# Fitting a minibinder to 5-hydroxyisourate hydrolase

A tyrosine near the end of the target's chain stands out at this site, offering a broad aromatic ring and a hydrogen-bonding hydroxyl beside a cluster of histidines. The target is a bacterial 5-hydroxyisourate hydrolase, and the binder is an 81-residue minibinder.

Target sequence: MSTLSTHVLDTAHGSPAAGISLVLETESGTVLFEGTTNVDGRCPGVPELPTGTYRLTFSVAAYFRGRGVHLPEPPFLDRVAIDFGIADPAGHYHVPLLVSPFGYSTYRGS

Starting binder sequence: GLIVEVEAVAVFRDKNGRRRRRRIEIEAEALDEDGNPIYSHDFAASLADDLLIEAAAEIRDENEATEFNLLNIRIRVRPEQ

Structure prediction before any mutation:
Amino acid sequence: MSTLSTHVLDTAHGSPAAGISLVLETESGTVLFEGTTNVDGRCPGVPELPTGTYRLTFSVAAYFRGRGVHLPEPPFLDRVAIDFGIADPAGHYHVPLLVSPFGYSTYRGS
Amino acid sequence: GLIVEVEAVAVFRDKNGRRRRRRIEIEAEALDEDGNPIYSHDFAASLADDLLIEAAAEIRDENEATEFNLLNIRIRVRPEQ
Repeated sequence: MSTLSTHVLDTAHGSPAAGISLVLETESGTVLFEGTTNVDGRCPGVPELPTGTYRLTFSVAAYFRGRGVHLPEPPFLDRVAIDFGIADPAGHYHVPLLVSPFGYSTYRGS
Repeated sequence: GLIVEVEAVAVFRDKNGRRRRRRIEIEAEALDEDGNPIYSHDFAASLADDLLIEAAAEIRDENEATEFNLLNIRIRVRPEQ
């Protein structure tokens, strides 16, 4: 089983994205975890995962609206999903999101 | 330990309403809370995120910044050499 962490950085404010909702699913759509980022933009309590393919989905538009940002209707980014794989059966995976209302990125440290 | 490198450009309005740009350039050994070297790229990347946010907060606070954005973010994790 591998551990998973995420971190949401609000690049439009240069701060952690506190209070963003996220959902972790299997490739088939089974929900494994639902959570909300803390004041540091992190979400503890994600279960350990076997090798496989997963989707982590972040409710970006709801977050920016809650922060008082005016977004168009519909928003350019609503939910952002990262489809990723765990190939190491006993590793650690960090899946961050760097996000603004007009763009996002993720990376892995290598 | 691994080396984290963080680059970004902060763009903002200062306390006088003037548009400013500040570069963020960080190179640091990845150490855990106890000062032990980190050799996991994923744990080191998690630290790099914190370093970026801390640097952004310093710039924002020092300038009483508004309309703050981080652009051109590049985060790298590499061996010590």

The binder lays its first helix across the site, with its Asp49 meeting that tyrosine, Tyr107, and the target's His7 and His94. Binder strands and loops run alongside, touching the target's Thr11 to Gly14 segment, Leu98 and C-terminal tail.

All structures and outcomes here are computed, so each verdict comes from a predicted interface and none from an assay. Each variant is made from the running best, initially the starting design, and is compared with it.

## The hydrophobic flank

Does Ile73Leu damage the interface between binder and target?

Yes, binding likely suffers. Ile73 sits in a binder loop and rests against the target's Thr11 and Leu98, whereas leucine only grazes them. The two side chains are the same size, but leucine branches farther from the backbone, which probably puts its bulk in a less useful place. Ile73 stays.

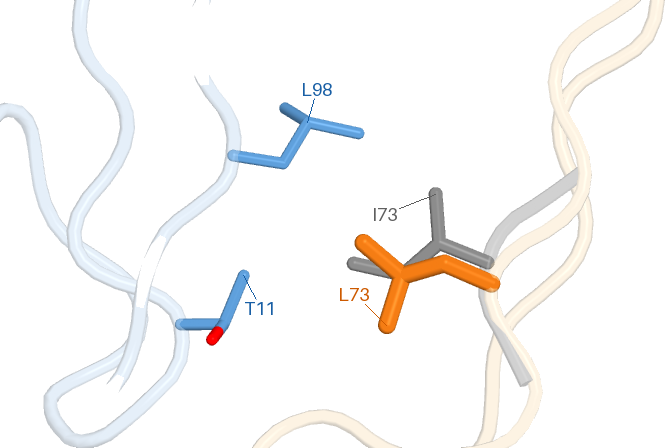
Ile73Leu beside the target's Thr11 and Leu98, with the old side chain gray, the new one orange and target residues blue. Throughout, dashed lines are the polar contacts of just the one model drawn; a bond that most other predictions lack is treated as absent in the text.

Suppose Ile75Leu is introduced. What happens to binding?

Predicted binding increases. This position, on the binder's fourth strand, lies against the target's Tyr107 both before and after, so the contacts alone do not explain the gain. Leucine may fit the ring differently in this setting. Leu75 is carried forward in the running best.

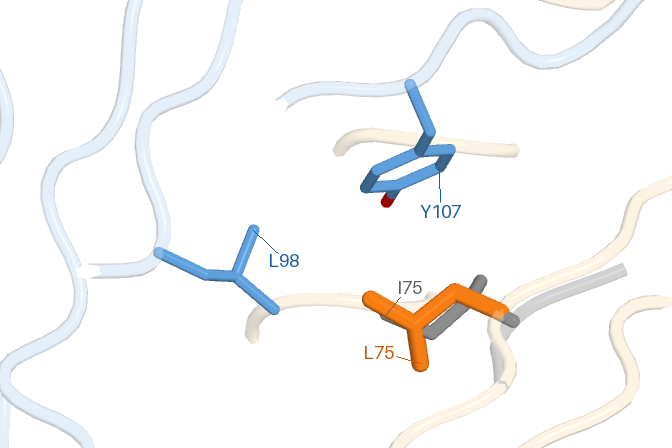
Ile75Leu with the target's Leu98 and Tyr107.

## The central helix and the neighboring strand

Compared with the running best, does the Asp49Met variant bind better?

No, modelled binding is on a par. In the binder's helix, Asp49 hydrogen-bonds to the target's His7, His94 and Tyr107. Methionine gives up those bonds, stays against His7 and Leu9, and adds nonpolar contact with Leu98 and Tyr107. Nearby, binder Leu52 gains target Leu9, while binder Ser46 loses its backbone bond to target Arg42 and binder Ile53 leaves target Ser15. The added packing plausibly offsets the lost polar bonds. Asp49 is retained.

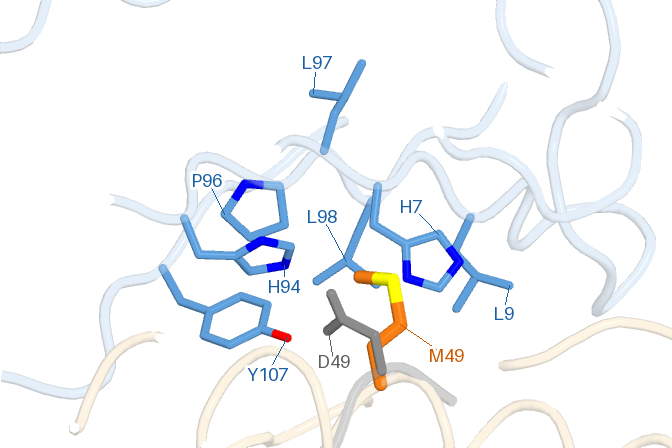
Asp49Met among the target's His7, Leu9, His94, Leu98 and Tyr107.

Is Ser46Gln harmful to the interface?

Yes, binding is expected to weaken. Ser46, on the binder's helix, hydrogen-bonds to the target's Arg42 through both side chain and backbone. The longer glutamine still touches target His94 but bonds to Ser5 and His92 instead. These new partners apparently do not make up for Arg42, and serine stays.

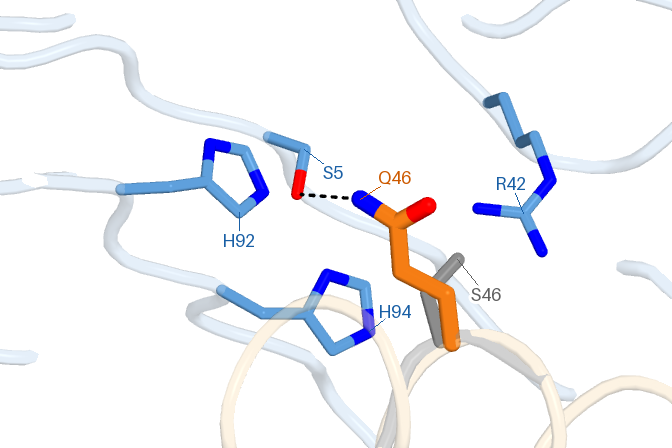
Ser46Gln with the target's Ser5, Arg42, His92 and His94.

What happens to binding when Leu70Pro is introduced?

Predicted binding drops sharply. Leu70, on the binder's third strand, forms a backbone-to-backbone hydrogen bond with the target's Thr11 and nestles against Thr11 and Gly14. The variant cannot be placed on the target reliably, so its contacts are unknown. Proline lacks an amide hydrogen and restricts the backbone, so it could disrupt this pairing or the strand itself. Leu70 is kept.

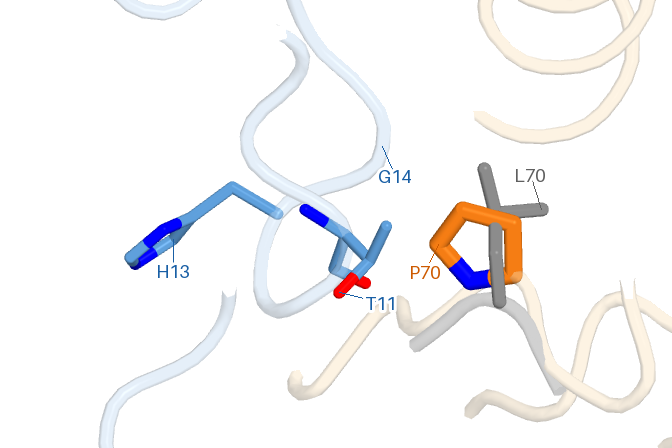
Leu70Pro, laid onto the earlier design's pose, with the target's Thr11, His13 and Gly14.

Does the Asp42Glu variant improve on the running best?

No, computed binding declines steeply. Early in the binder's helix, Asp42 lies against the target's His92, Tyr93 and His94, bonds to the His94 backbone and forms a salt bridge with Arg108. Glutamate keeps all of this and adds packing against Arg108, so no missing contact explains the loss. Perhaps the extra methylene fits only with strain. Asp42 remains.

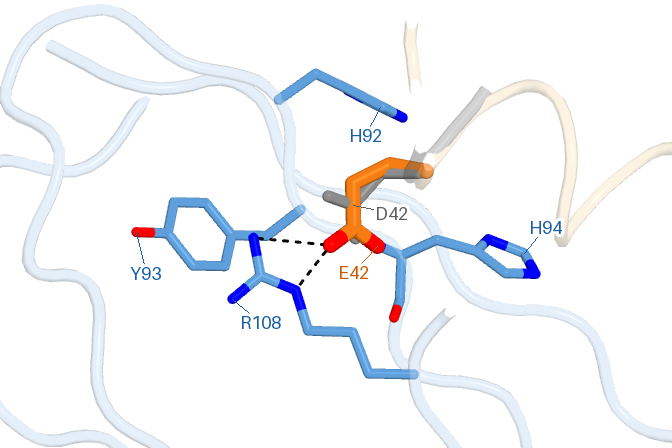
Asp42Glu with the target's His92, Tyr93, His94 and Arg108.

Would Asp49Thr damage the interface?

Yes, binding likely suffers badly. Threonine still touches the target's His7 and bonds to Tyr107, but loses aspartate's hydrogen bonds to His7 and His94 and its contact with Leu9. The shifts at binder Ser46, Leu52 and Ile53 match those seen with methionine, so they are unlikely to be the main cause. Threonine seems too short to replace the lost bonds with packing, as methionine may. Asp49 stays.

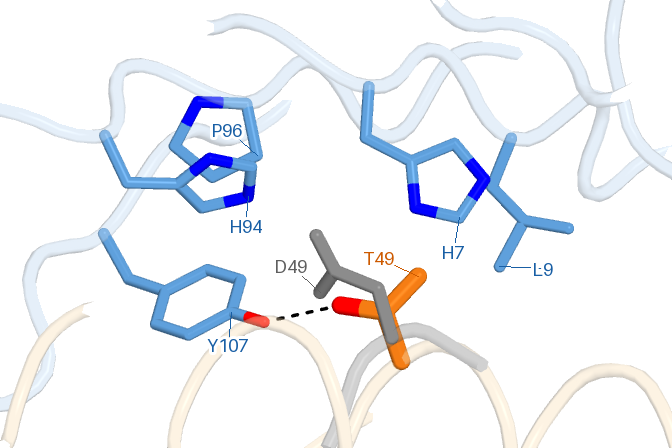
Asp49Thr among the target's His7, Leu9, His94, Pro96 and Tyr107.

## Along the helix face

Suppose the mutation is Ala56Leu. How does binding respond?

Binding is predicted to decrease. Both side chains reach from the binder's helix to the target's Gly14. With leucine, however, binder Leu70 loses its backbone bond to target Thr11 and its contact with Gly14, and binder Ile73 also leaves Thr11. In exchange, binder Leu52 meets target Leu9 and binder Val77 gains a backbone bond to target Gly109. The added bulk probably levers the binder away from the Thr11 loop, and Ala56 is kept.

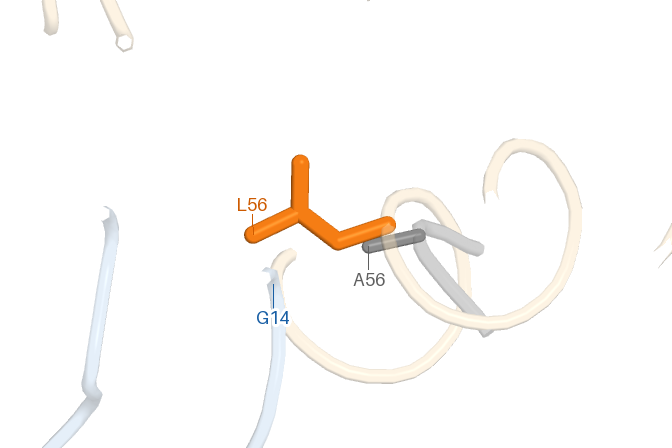
Ala56Leu next to the target's Gly14.

Set against the running best, does Ala48Arg strengthen binding?

No, modelled binding is much weaker. Ala48 on the binder's helix only brushes the target's Tyr107, and arginine makes just a glancing contact with Gly109. Meanwhile binder Ala45 loses both its backbone hydrogen bond to Tyr107 and its packing there. A long, charged side chain may crowd this area without finding a partner. Ala48 stays.

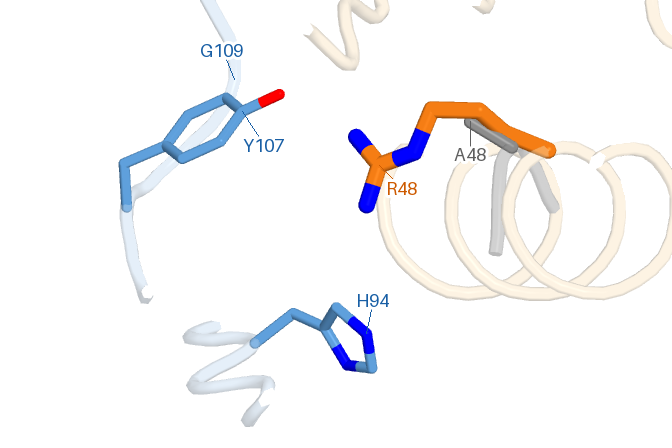
Ala48Arg with the target's His94, Tyr107 and Gly109.

Does Ile53Val hurt the interface?

Yes, binding likely weakens. From the binder's helix, Ile53 covers the target's Leu9, Ser15 and Pro16. Valine, a carbon shorter, no longer reaches Ser15. Binder Asp49 also loses touch with target Leu9, although binder Leu52 gains it. This patch appears to need more side chain than valine supplies, so the mutation is dropped.

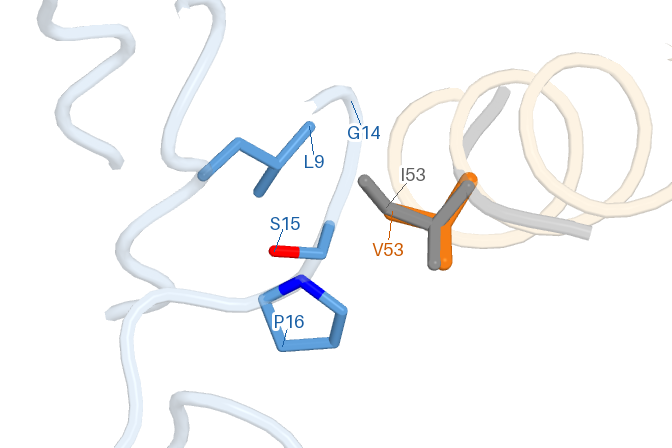
Ile53Val with the target's Leu9, Gly14, Ser15 and Pro16.

## Around the histidines

What does Phe43Leu do to binding?

Predicted binding stays put. Phe43, near the start of the binder's helix, leans on the target's His92, and leucine does the same. An aromatic ring seems unnecessary when another hydrophobic group can cover the histidine. With no gain, the running best keeps Phe43.

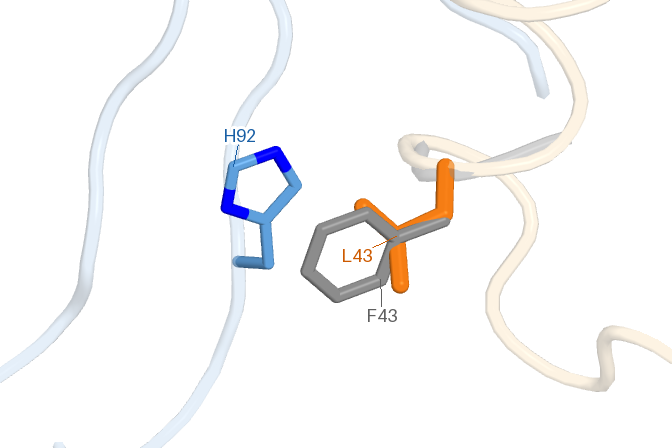
Phe43Leu against the target's His92.

Does the Phe43Gln variant bind better than the running best?

No, expected binding declines. Glutamine also reaches the target's His92, so the partner is unchanged. Since leucine is tolerated and glutamine is of similar size, polarity is the likely difference: an amide is costly to shield from water unless it gains a hydrogen bond. Phe43 remains.

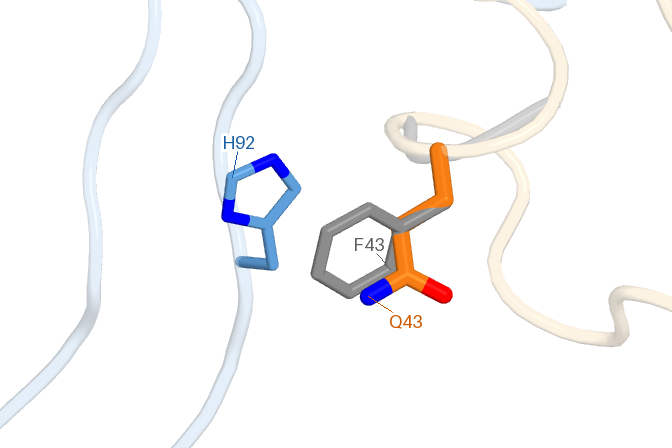
Phe43Gln against the target's His92.

Does Asp49Glu damage the interface?

No, it likely benefits binding. Glutamate preserves the hydrogen bonds to the target's His7, His94 and Tyr107, and extends its packing beyond His7 and Leu9 to His94, Pro96 and Tyr107. It appears to combine aspartate's polar bonds with some of methionine's reach, whereas threonine offers little of either. The same lengthening is costly at binder position 42, which shows how much a conservative mutation depends on its surroundings. Glu49 joins Leu75 in the running best.

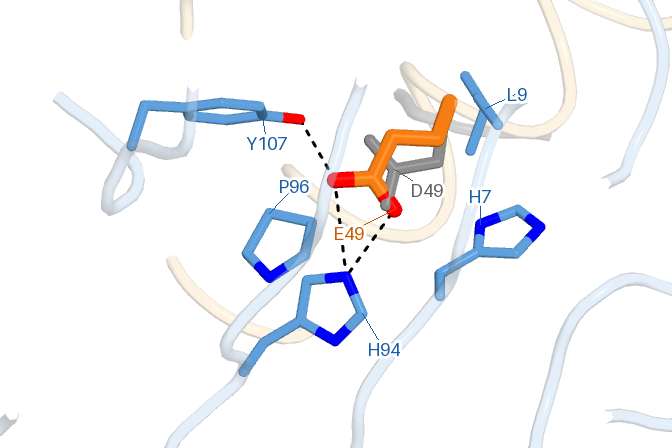
Asp49Glu among the target's His7, Leu9, His94, Pro96 and Tyr107.

If Ser40Asp is introduced, what happens to binding?

Computed binding is about the same. Ser40, in the binder loop just before the helix, has no consistent contact with the target, and aspartate merely skims target His92. The position is probably too peripheral for the new charge to matter. Ser40 is retained.

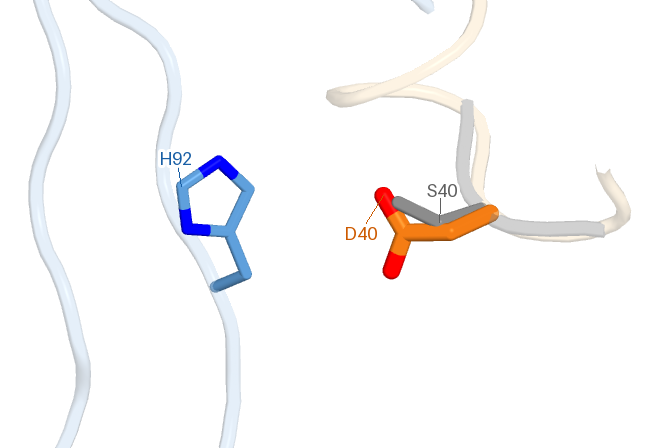
Ser40Asp near the target's His92.

## The target's Leu9 to Pro16 stretch

Compared with the running best, does Ile53Leu improve binding?

Yes, predicted binding improves. Leucine touches the same target residues as isoleucine, namely Leu9, Ser15 and Pro16, so the contacts do not reveal why. It keeps the volume that valine lacks and generally suits a helix better than either beta-branched residue, which may help here. Leu53 is carried forward with Glu49 and Leu75.

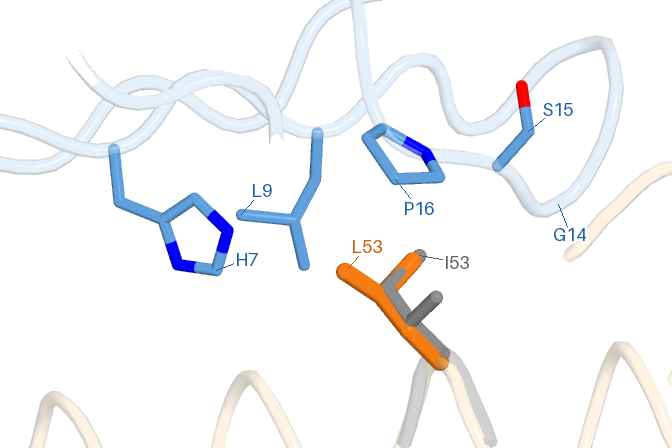
Ile53Leu with the target's His7, Leu9, Gly14, Ser15 and Pro16.

Is Asn69Pro damaging to the interface?

No, binding likely holds. Asn69, on the binder's third strand, has only faint contact with the target's Thr11 and Ala12, while proline settles against Ala12. Binder Phe68 trades its packing against target Gly14 for a backbone bond to it, binder Ala56 leaves Gly14, and binder Arg60 loses its bond to the backbone of target His13. Gains and losses seem to cancel. Unlike neighboring Leu70, Asn69 has no backbone bond to the target to lose, which may be why proline is tolerated. Asn69 stays.

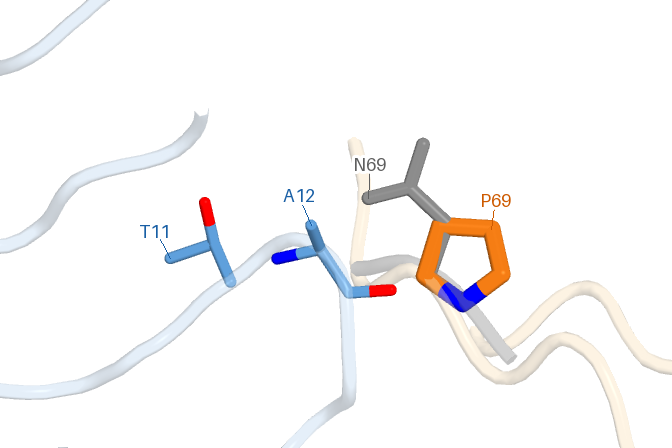
Asn69Pro with the target's Thr11 and Ala12.

## Around the target's Tyr107

Suppose Glu49Met is introduced. What becomes of binding?

Modelled binding falls a long way. Methionine lies against the target's His7, Leu9, Leu98 and Tyr107, but forfeits the hydrogen bonds to His7, His94 and Tyr107 and the packing against His94 and Pro96. Binder Ser46 loses its backbone bond to target Arg42 and binder Ala56 leaves target Gly14, while binder Asn69 gains target Ala12.

Methionine matches aspartate in the earlier comparison, but here it replaces the more favorable glutamate, in a binder that also carries Leu53. The higher baseline probably accounts for at least part of the difference. Glu49 is kept.

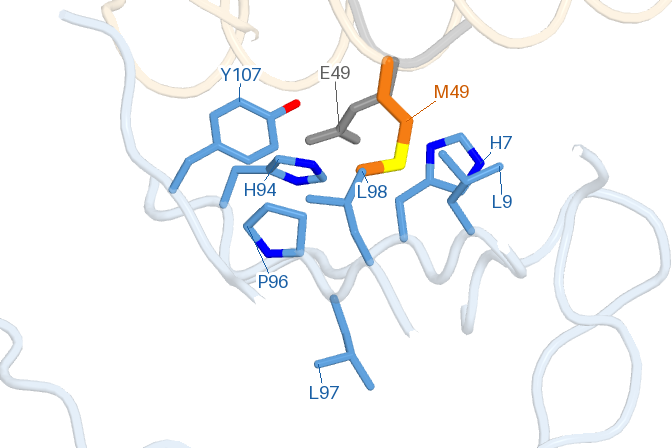
Glu49Met among the target's His7, Leu9, His94, Pro96, Leu98 and Tyr107.

Does the Leu75Ile variant bind better than the running best?

No, predicted binding is on a par. Isoleucine still rests against the target's Tyr107, although binder Ala45 loses its backbone bond and packing there. Leucine's earlier advantage does not reappear, so it may depend on the surrounding sequence. The result also suggests that losing those Ala45 contacts cannot by itself explain the large cost of Ala48Arg. Leu75 stays.

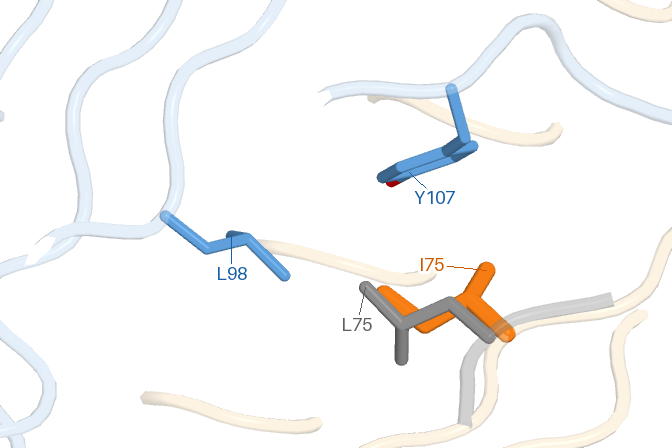
Leu75Ile with the target's Leu98 and Tyr107.

## The interface as a whole

The best design overall is Asp49Glu/Ile53Leu/Ile75Leu. It is predicted to bind far better than the starting design, and its interface is modelled with confidence.

Final binder sequence: GLIVEVEAVAVFRDKNGRRRRRRIEIEAEALDEDGNPIYSHDFAASLAEDLLLEAAAEIRDENEATEFNLLNIRLRVRPEQ

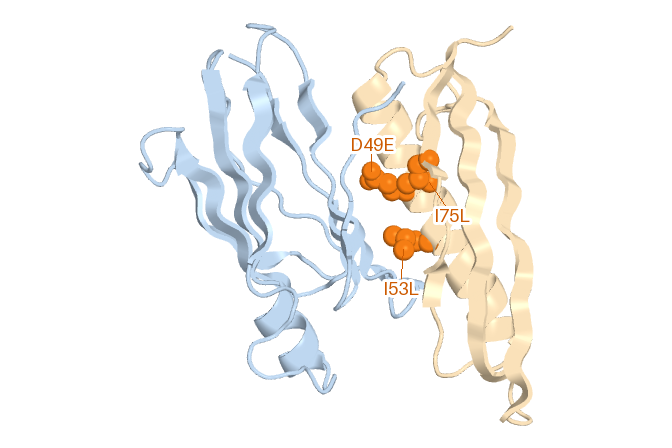
The whole final complex, with the target pale blue, the binder pale orange and the side chains that differ from the start as orange spheres.

The predictions favor a helix with two acidic anchors of different lengths. At binder position 49, glutamate does best, both bonding to and lying against the target's His7, His94 and Tyr107. At position 42, the shorter aspartate is preferred beside the target's His94 backbone and Arg108. Between them, serine at 46 holds target Arg42, which also pairs with the binder's untested Asp50.

Around this polar center, the predictions favor well-fitted hydrophobic side chains on the binder: leucine at 53, isoleucine at 73, phenylalanine or leucine at 43, and leucine at 75, where isoleucine does about as well in the final setting. They also favor alanine at 48 and 56, and an intact backbone pairing between binder Leu70 and target Thr11.

They disfavor proline at binder position 70, bulky replacements at 48 and 56, longer side chains at 42 and 46, valine at 53, glutamine at 43, and giving up the glutamate at 49.